Designing a minibinder against bacterial thymidylate kinase

Our target is bacterial thymidylate kinase: MTTHTHQSRPGQFITLEGTEGGGKSTNLVFIQQWLQDKGLEVVVTREPGGTPISEAVRQILLDPNYNEMTVETELLLMFAARNQHIQQIILPALADGKWVVSDRFTDASYAYQGGARGMDYQRIAQLEDWVQQGFVPEMTFVFDLPIEEGLRRVAARSNLTGQAIDRFEQEQAAFFEKVRSAYLYRAHQAPARYQVLDASQPLSNVQAQIHTRLTQLLAEVVD

We start from this 64-residue minibinder: MSIEEIFEEILKLAKEAEGKGTPEDYEKLIRFYQRYVQFVDDENEEEAEEALERLEEAYDILFG

A model of the two together, with the target as the first chain:
């Protein structure tokens, strides 16, 4: 029974960000269920992907035969996929009153291509402005985890007893530290939109913080 | 291309240059790893560990 509305409320766009091992997948399921328990329709999606065109772009990005791809080309392809995803999936769902939860969005381009791979943030911002024209998530959860803990959670250990970490493993840690630092920097620049979560805490503590923040977001949408 | 097919292709490419790896070949593995961790983000922790092991195997083929 629809007791109040003559019009649906606009949906909200939520994104999840962070390095591997921070529990994004588990908490995405929690967020989806939380929102559904409130009676909201939820679209769960991811980047790159979500449409046939965006999935084709993802396949180009992952093809080992195209490994000569420049960071600039990679970024441009990512924003092409993102534009298709926004236009075909995200904006229509929001306009229909559905909430959208995306596993990664534009913050990942700043963190990975920018912070970790050295692209000038201003160049990324130019693409963001061109594609998104001010469209940003209402809320971004950043799952923050110390890099050594994340690597232990997702990486196989080889020769850990008595051996120095080889060059490949050292570069992996340095790469992820730059990604993490870029996410934290962005969160500090816009604290109203970001919720940084200490992913080293017990899952129940992390989920309690998500619950609190989602409760606040939902209250702000209801007049 | 499935994740399994992607790693089979990486190992195939490494075997074509077995023992003759160049600094460029190493950079290719690093760049692929960076793309993998960014773009194949729906994997669980065990799958990510396996991916790293397979990239280390490719390195060993190229430079071992």
């Amino acid at each position: 029974m629809t007791t109040h509305t003559h019009q649906s409320r606009p949906g909200q766009f939520i994104t999840l960000e962070g390095t591997e091992g921070g529990g994004k997948s588990t908490n995405l399921v929690f967020i989806q269920q939380w929102l559904q328990d409130k009676g909201l329709e939820v679209v769960v999606t991811r980047e790159p992907g979500g449409t046939p065109i965006s999935e084709a772009v993802r396949q180009i990005l992952l093809d080992p035969n195209y490994n000569e791809m420049t960071v600039e080309t990679e970024l441009l392809l990512m924003f092409a996929a993102r534009n298709q995803h926004i236009q075909q999936i995200i904006l229509p769902a929001l306009a229909d009153g559905k909430w959208v939860v995306s596993d990664r969005f534009t913050d990942a381009s700043y963190a990975y291509q920018g912070g970790a791979r050295g692209m000038d943030y201003q160049r990324i911002a130019q693409l963001e402005d061109w594609v998104q024209q001010g469209f940003v998530p209402e809320m971004t959860f950043v799952f923050d985890l110390p890099i050594e803990e994340g690597l232990r959670r997702v990486a196989a250990r080889s020769n850990l007893t008595g051996q120095a970490i080889d060059r490949f493993e050292q570069e992996q840690a340095a790469f992820f530290e730059k990604v993490r630092s870029a996410y934290l920097y962005r969160a500090h620049q816009a604290p109203a939109r970001y919720q940084v979560l200490d992913a080293s805490q017990p899952l129940s503590n992390v989920q309690a913080q998500i619950h609190t923040r989602l409760t606040q977001l939902l209250a702000e949408v209801v007049d | 291309m499935s994740i399994e097919e992607i790693f089979e292709e990486i190992l195939k490419l490494a075997k074509e240059a077995e023992g003759k790896g160049t600094p460029e070949d190493y950079e290719k593995l690093i760049r692929f790893y960076q793309r993998y961790v960014q773009f194949v983000d729906d994997e669980n922790e065990e799958e990510a560990e396996e991916a790293l092991e397979r990239l280390e195997e490719a390195y060993d083929i190229l430079f071992g």

Nothing here is measured; every structure and every effect on binding is a computed prediction.

Mutant 1. The starting design is our template, and we begin with Y26D and L29I in helix 2. Tyr26 rests against target Arg167 and hydrogen-bonds to Glu171, while Leu29 has no lasting target contact. The predicted verdict: binding worsens, so we keep the template. Neither new residue engages the target, and the binder shifts. Losing the tyrosine's contacts is a plausible cause.

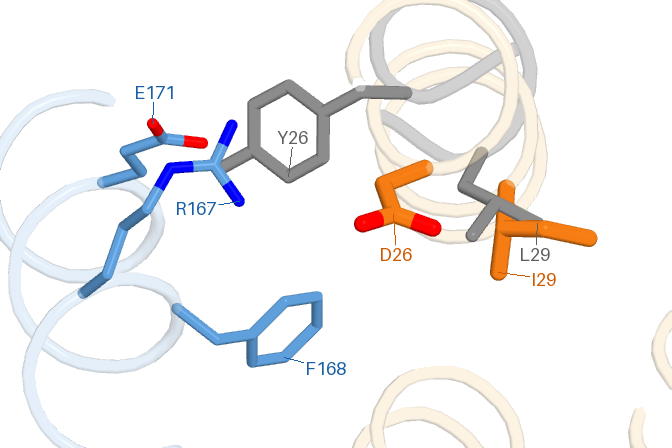
Y26D and L29I near target Arg167, Phe168 and Glu171, with old side chains gray, new ones orange and target residues blue. Only one of the repeated predictions is pictured each time, with dashes for its possible hydrogen bonds; the discussion ignores those that don't recur across predictions.

Mutant 2. Next come M1V, E45D and L55Y. Met1 grazes target Gln59 and Asp63, Glu45 has no steady partner, and Leu55 lies against target Phe168. Set against the template, this mutant's modelled binding is inferior. Asp45 gains a salt bridge to target Arg157, but binder positions 55 and 30 both lose target Phe168, which may cost more.

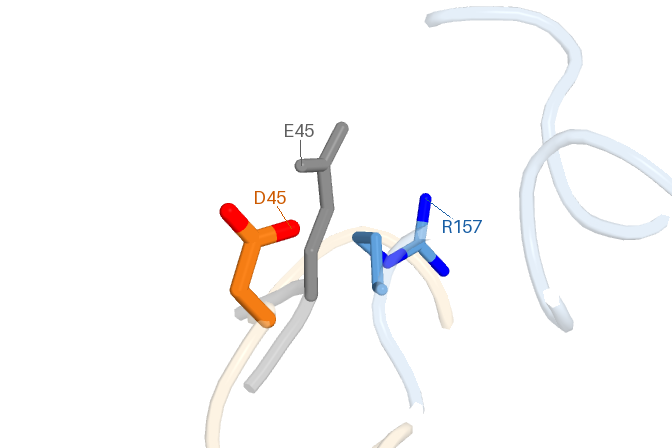
E45D beside target Arg157, with the old binder laid onto the new pose.

Mutant 3. Now take I6S, Q34I and D41H. Ile6 touches target Leu62 and Pro64, Gln34 hydrogen-bonds to target Arg117, and Asp41 sits near the target's similarly charged Asp103. The computed effect on binding is unfavorable. His41 removes the like-charge pairing, but Ser6 trades hydrophobic packing for a hydrogen bond and Ile34 loses Arg117. Those losses may outweigh the relief.

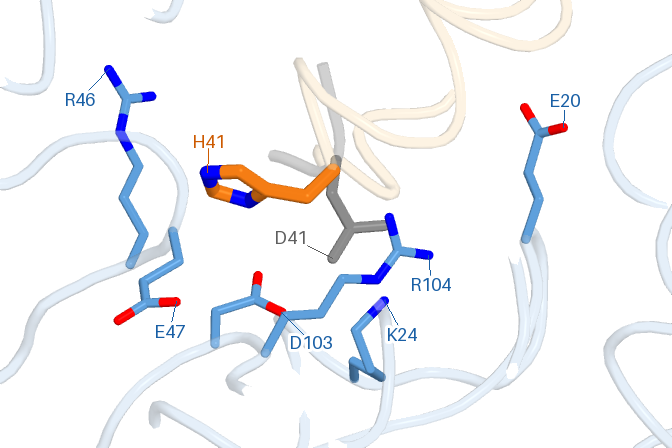
D41H among target residues including Arg46, Asp103 and Arg104.

Mutant 4. Here are Y26L, F32I and Q38E, all in helix 2. Tyr26 meets target Arg167 and Glu171, Phe32 skims target Leu62 and Asn67, and Gln38 contacts target Arg104, Tyr112 and Gln113. Predicted affinity falls below the template's. Glu38 pairs with target Arg117 but also approaches the target's negative Glu74. That repulsion, or Leu26 losing the tyrosine's partners, could be responsible.

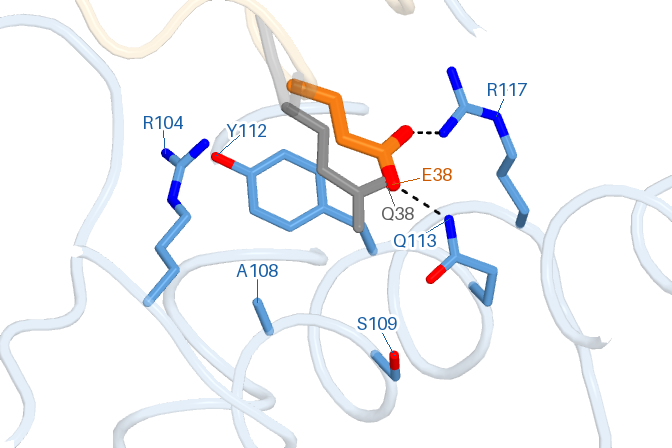
Q38E with target residues including Arg104, Tyr112, Gln113 and Arg117.

Mutant 5. Consider F7Y, F32I and E53K, one in each helix. Phe7 and Glu53 make no steady contact, and Phe32 only brushes the target. The predicted verdict: binding improves greatly, and this becomes our template. The binder shifts, with Tyr7 settling among target Leu151, Val154, Phe168 and Gln172, and Ile32 against target Asn67. A ring with a polar tip may suit that mostly hydrophobic patch at position 7, though no replacement is isolated here.

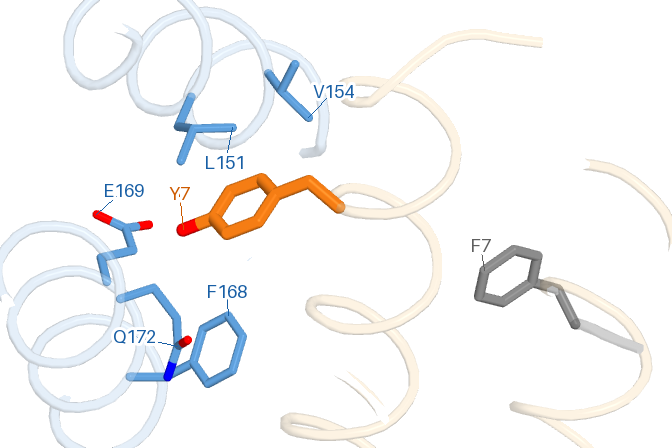
F7Y with target Leu151, Val154, Phe168, Glu169 and Gln172, the old binder overlaid on the new pose.

Mutant 6. We return to helix 2 with E27D and F39L. Glu27 lies near the target's acidic Glu171, and Phe39 nestles among target Pro48, Leu61, Leu62 and Met78. Against the template, modelled binding is superior, and both replacements carry forward. Leu39 keeps those hydrophobic partners, while the shorter Asp27 withdraws from Glu171, probably easing repulsion.

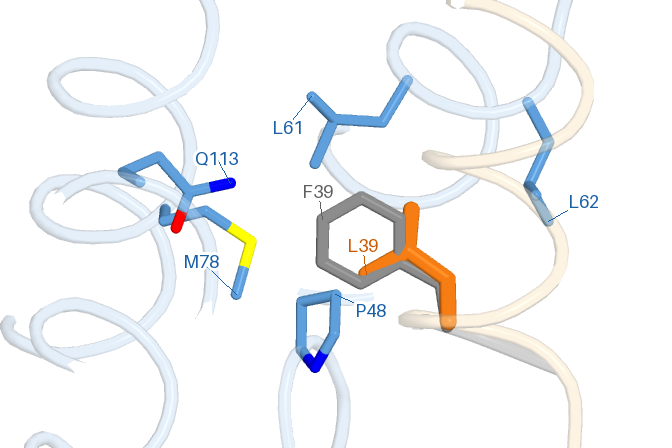
F39L with target Pro48, Leu61, Leu62, Met78 and Gln113.

Mutant 7. This one combines Q38E, E43S and E47Y. Gln38 hydrogen-bonds to target Gln113, loop residue Glu43 to the backbone of target Lys24, Ser25 and Thr26, and Glu47 forms salt bridges with target Arg46 and Arg58. The expected effect on binding is strongly unfavorable. No reliable placement of the binder emerges, so we cannot read new contacts. Removing well-paired carboxylates is one possible explanation.

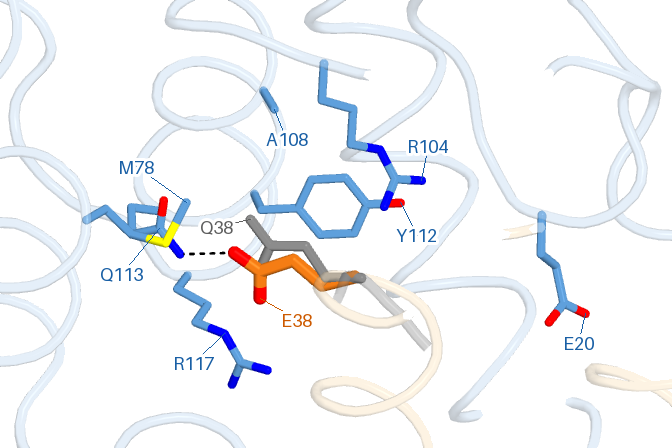
Q38E with target residues including Met78, Tyr112, Gln113 and Arg117.

Mutant 8. We try K15M and I61H. Lys15, in helix 1, leans on target Ile165, and Ile61, in helix 3, on target Pro64 and Asn65. Computed affinity drops far below the template's. Met15 adds target Leu160, but His61 hardly reaches Asn65, and other helix 3 contacts disappear. That helix may need a nonpolar side chain against the proline ring.

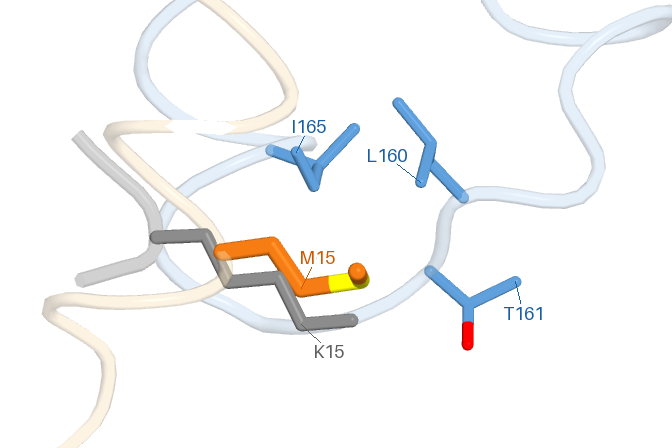
K15M beside target Leu160, Thr161 and Ile165.

Mutant 9. Now for L11K and V40T. Leu11, in helix 1, touches target Ile165 and Phe168, while loop residue Val40 grazes target Arg58 and Leu62. The predicted verdict: binding holds about steady, and the template stays. Lys11 retains Phe168 and forms a salt bridge with target Glu169, perhaps compensating for losing Ile165. Thr40 remains marginal.

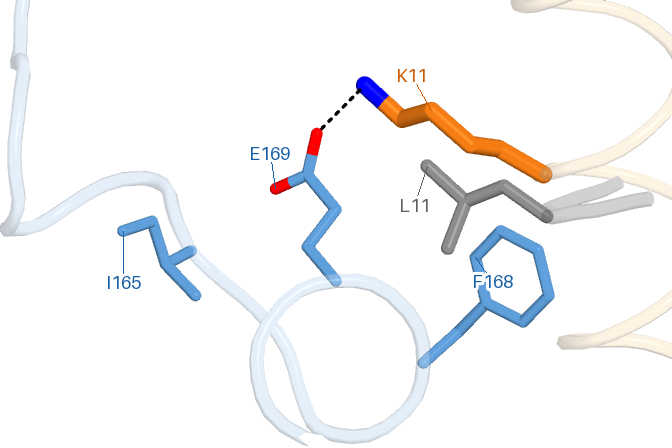
L11K beside target Ile165, Phe168 and Glu169.

Mutant 10. Here Q34N accompanies V40T. Gln34 hydrogen-bonds to target Arg117 and Gln172 and lies against Phe175; binder Val40 is at the fringe. In modelled binding, mutant and template are practically indistinguishable, so neither replacement is kept. Asn34 loses Arg117 but preserves Gln172 and Phe175, suggesting that the arginine bond is dispensable.

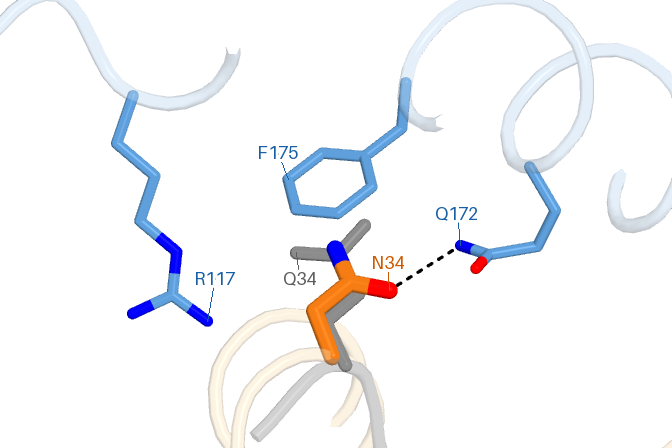
Q34N with target Arg117, Gln172 and Phe175.

Mutant 11. Our next replacements are E18V, V37I and E47W. Glu18 touches target Ala164, Val37 meets target Glu20 and Phe176, and Glu47 pairs with target Arg46 and Arg58. The computed effect on binding is highly unfavorable. Ile37 keeps Phe176, but Val18 and Trp47 find no steady partner, and the binder moves. Tryptophan cannot supply the charge those arginines attract, making it a likely contributor.

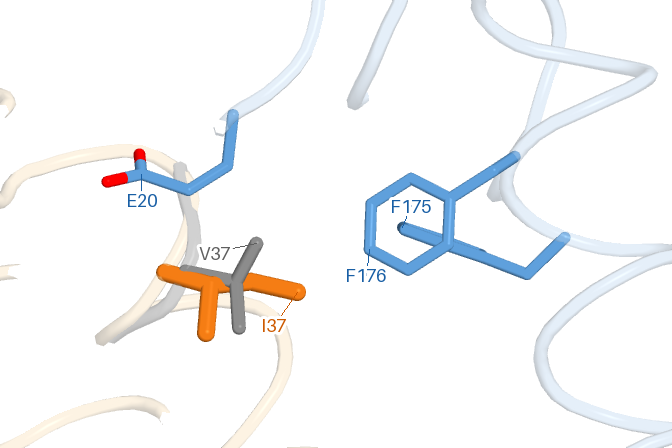
V37I with target Glu20, Phe175 and Phe176.

Mutant 12. Take R31F, Q38I and A58S. Arg31 lies along target Arg117, Gln38 rests on target Tyr112 and hydrogen-bonds to Gln113, and Ala58 just reaches target Pro64. Predicted affinity decreases sharply from the template's. Phe31 adds target Val71 and Ser58 bonds to target Asn67, but Ile38 cannot keep the Gln113 bond. The amide may matter there, although the other replacements could share the blame.

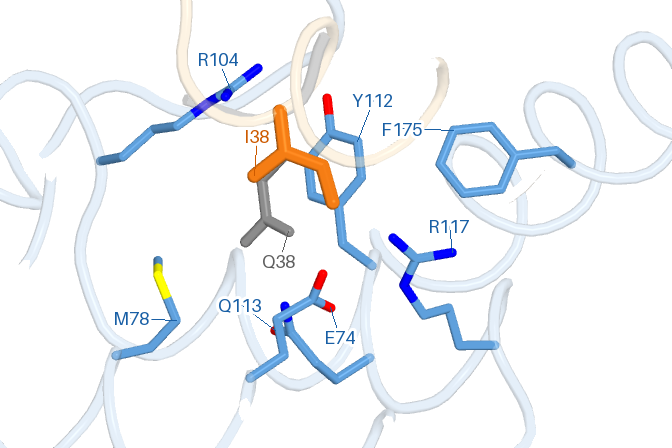
Q38I among target residues including Arg104, Tyr112, Gln113 and Phe175.

Mutant 13. We turn to Y33Q, R54A and E57F. Tyr33 touches target Gln172. In helix 3, Arg54 hydrogen-bonds to target Gln59 and Leu62, and both it and Glu57 contact target Pro64. The predicted verdict: binding worsens greatly. Ala54 and Phe57 hold only Pro64, Gln33 moves to target Phe168, and binder Gln34 loses its hydrogen bonds. Smaller side chains at 33 and 54 may leave the interface poorly supported.

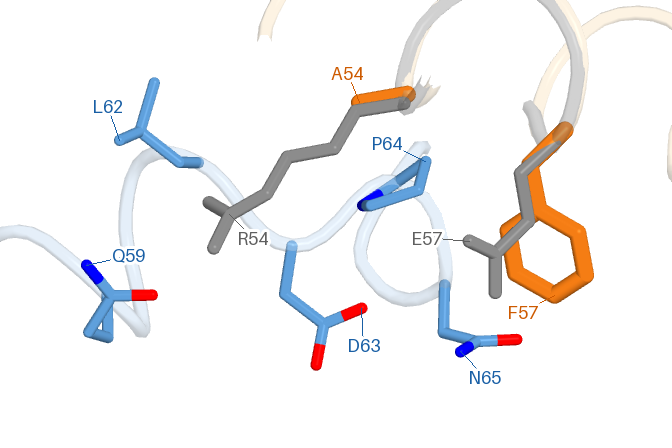
R54A and E57F with target Gln59, Leu62, Asp63, Pro64 and Asn65.

Mutant 14. This pair is I3N and R54L. Ile3, in helix 1, contacts target Glu20, and Arg54 engages target Gln59, Leu62 and Pro64. Compared with the template, computed binding is superior, so we adopt both. Asn3 stays against Glu20, Leu54 keeps Pro64, and binder Glu8 gains a salt bridge to target Arg157. Arg54's hydrogen bonds appear unnecessary; leucine may suit the proline, and polar asparagine the glutamate.

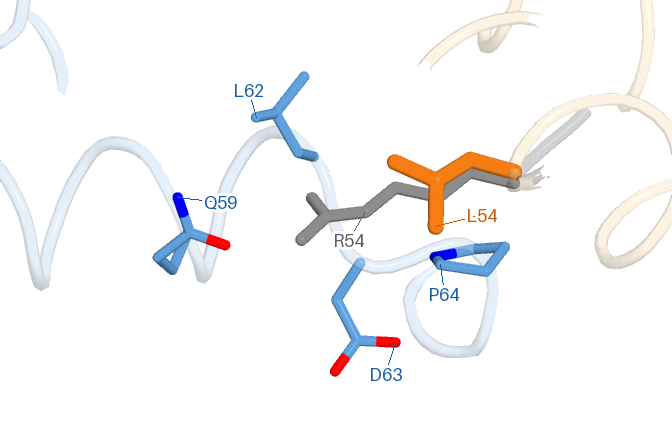
R54L with target Gln59, Leu62, Asp63 and Pro64.

Mutant 15. Now we make K28E and L54M. Lys28, in helix 2, touches target Asn67 and pairs with Glu68, while Leu54 sits on target Pro64. The expected effect on binding is strongly unfavorable. Met54 adds target Leu62, but Glu28 forfeits the salt bridge, and binder Asp42 and Glu43 lose hydrogen bonds to the target backbone. Reversing the charge near an acidic partner is a plausible cause.

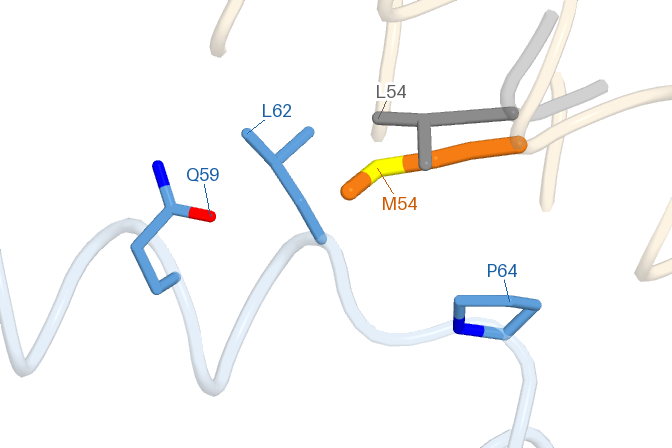
L54M beside target Gln59, Leu62 and Pro64.

Mutant 16. Here L11K comes with Y36E. Leu11 contacts target Ala155, Ile165 and Phe168; Tyr36, in helix 2, lies against target Leu62 and hydrogen-bonds to its backbone. Modelled affinity falls far short of the template's. Lys11 again pairs with target Glu169, while Glu36 scarcely reaches Leu62. Since mutant 9 tolerates L11K, suspicion falls on Y36E, although the template has changed since then.

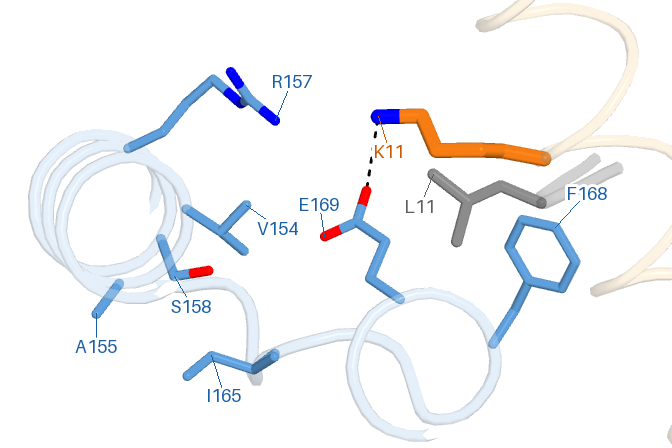
L11K with target residues including Ala155, Ile165, Phe168 and Glu169.

Mutant 17. Consider Y7W and E43Y. Tyr7 occupies the patch around target Leu151 and Phe168, and Glu43 hydrogen-bonds to the target backbone from Lys24 to Thr26. The predicted verdict: binding is much worse. Trp7 has no steady contact, and Tyr43 only brushes target Ser25 and Asp103. Both may be too bulky, and tyrosine lacks the carboxylate that suits backbone amides.

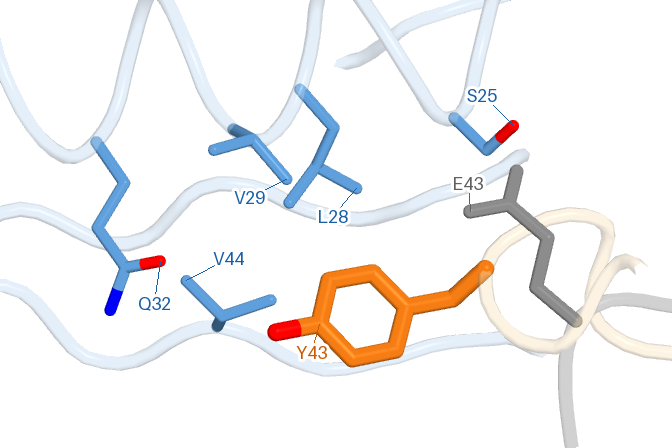
E43Y with target Ser25, Leu28, Val29, Gln32 and Val44, the old binder overlaid on the new pose.

Our best design is therefore mutant 14, which carries I3N, F7Y, E27D, F32I, F39L, E53K and R54L. Its interface is modelled with confidence, and it is predicted to bind far better than the starting design.

Here is its sequence: MSNEEIYEEILKLAKEAEGKGTPEDYDKLIRIYQRYVQLVDDENEEEAEEALKLLEEAYDILFG

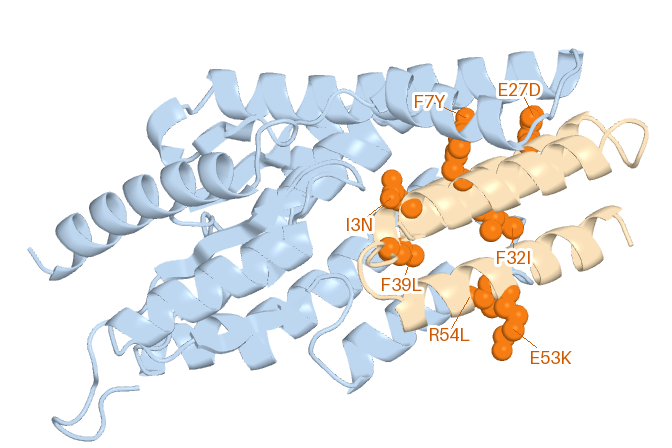
The final complex, with the target pale blue, the binder pale orange and side chains that differ from the start as orange spheres.

So what does this target want? Because the replacements come in groups, each preference is an inference. On binder helix 1, the predictions favor tyrosine at 7, with Ile10 and Leu11 helping to cover target Phe168. On helix 2, they favor Lys28 opposite target Glu68, tyrosines at 33 and 36 against target Gln172 and Leu62, an amide at 34, glutamine at 38 for target Gln113, and leucine at 39 in the hydrophobic patch around target Leu61. Beyond that, they favor glutamate at 43 for the target's Lys24 to Thr26 backbone, glutamate at 47 for target Arg46 and Arg58, and nonpolar Leu54 and Ile61 against target Pro64.

The predictions argue against bringing acidic side chains close to target Glu68, Glu74 or Glu171, swapping the binder's paired glutamates for aromatic rings, or enlarging Tyr7 to tryptophan. They favor keeping these anchors intact, because a new contact elsewhere often fails to pay for one that is lost.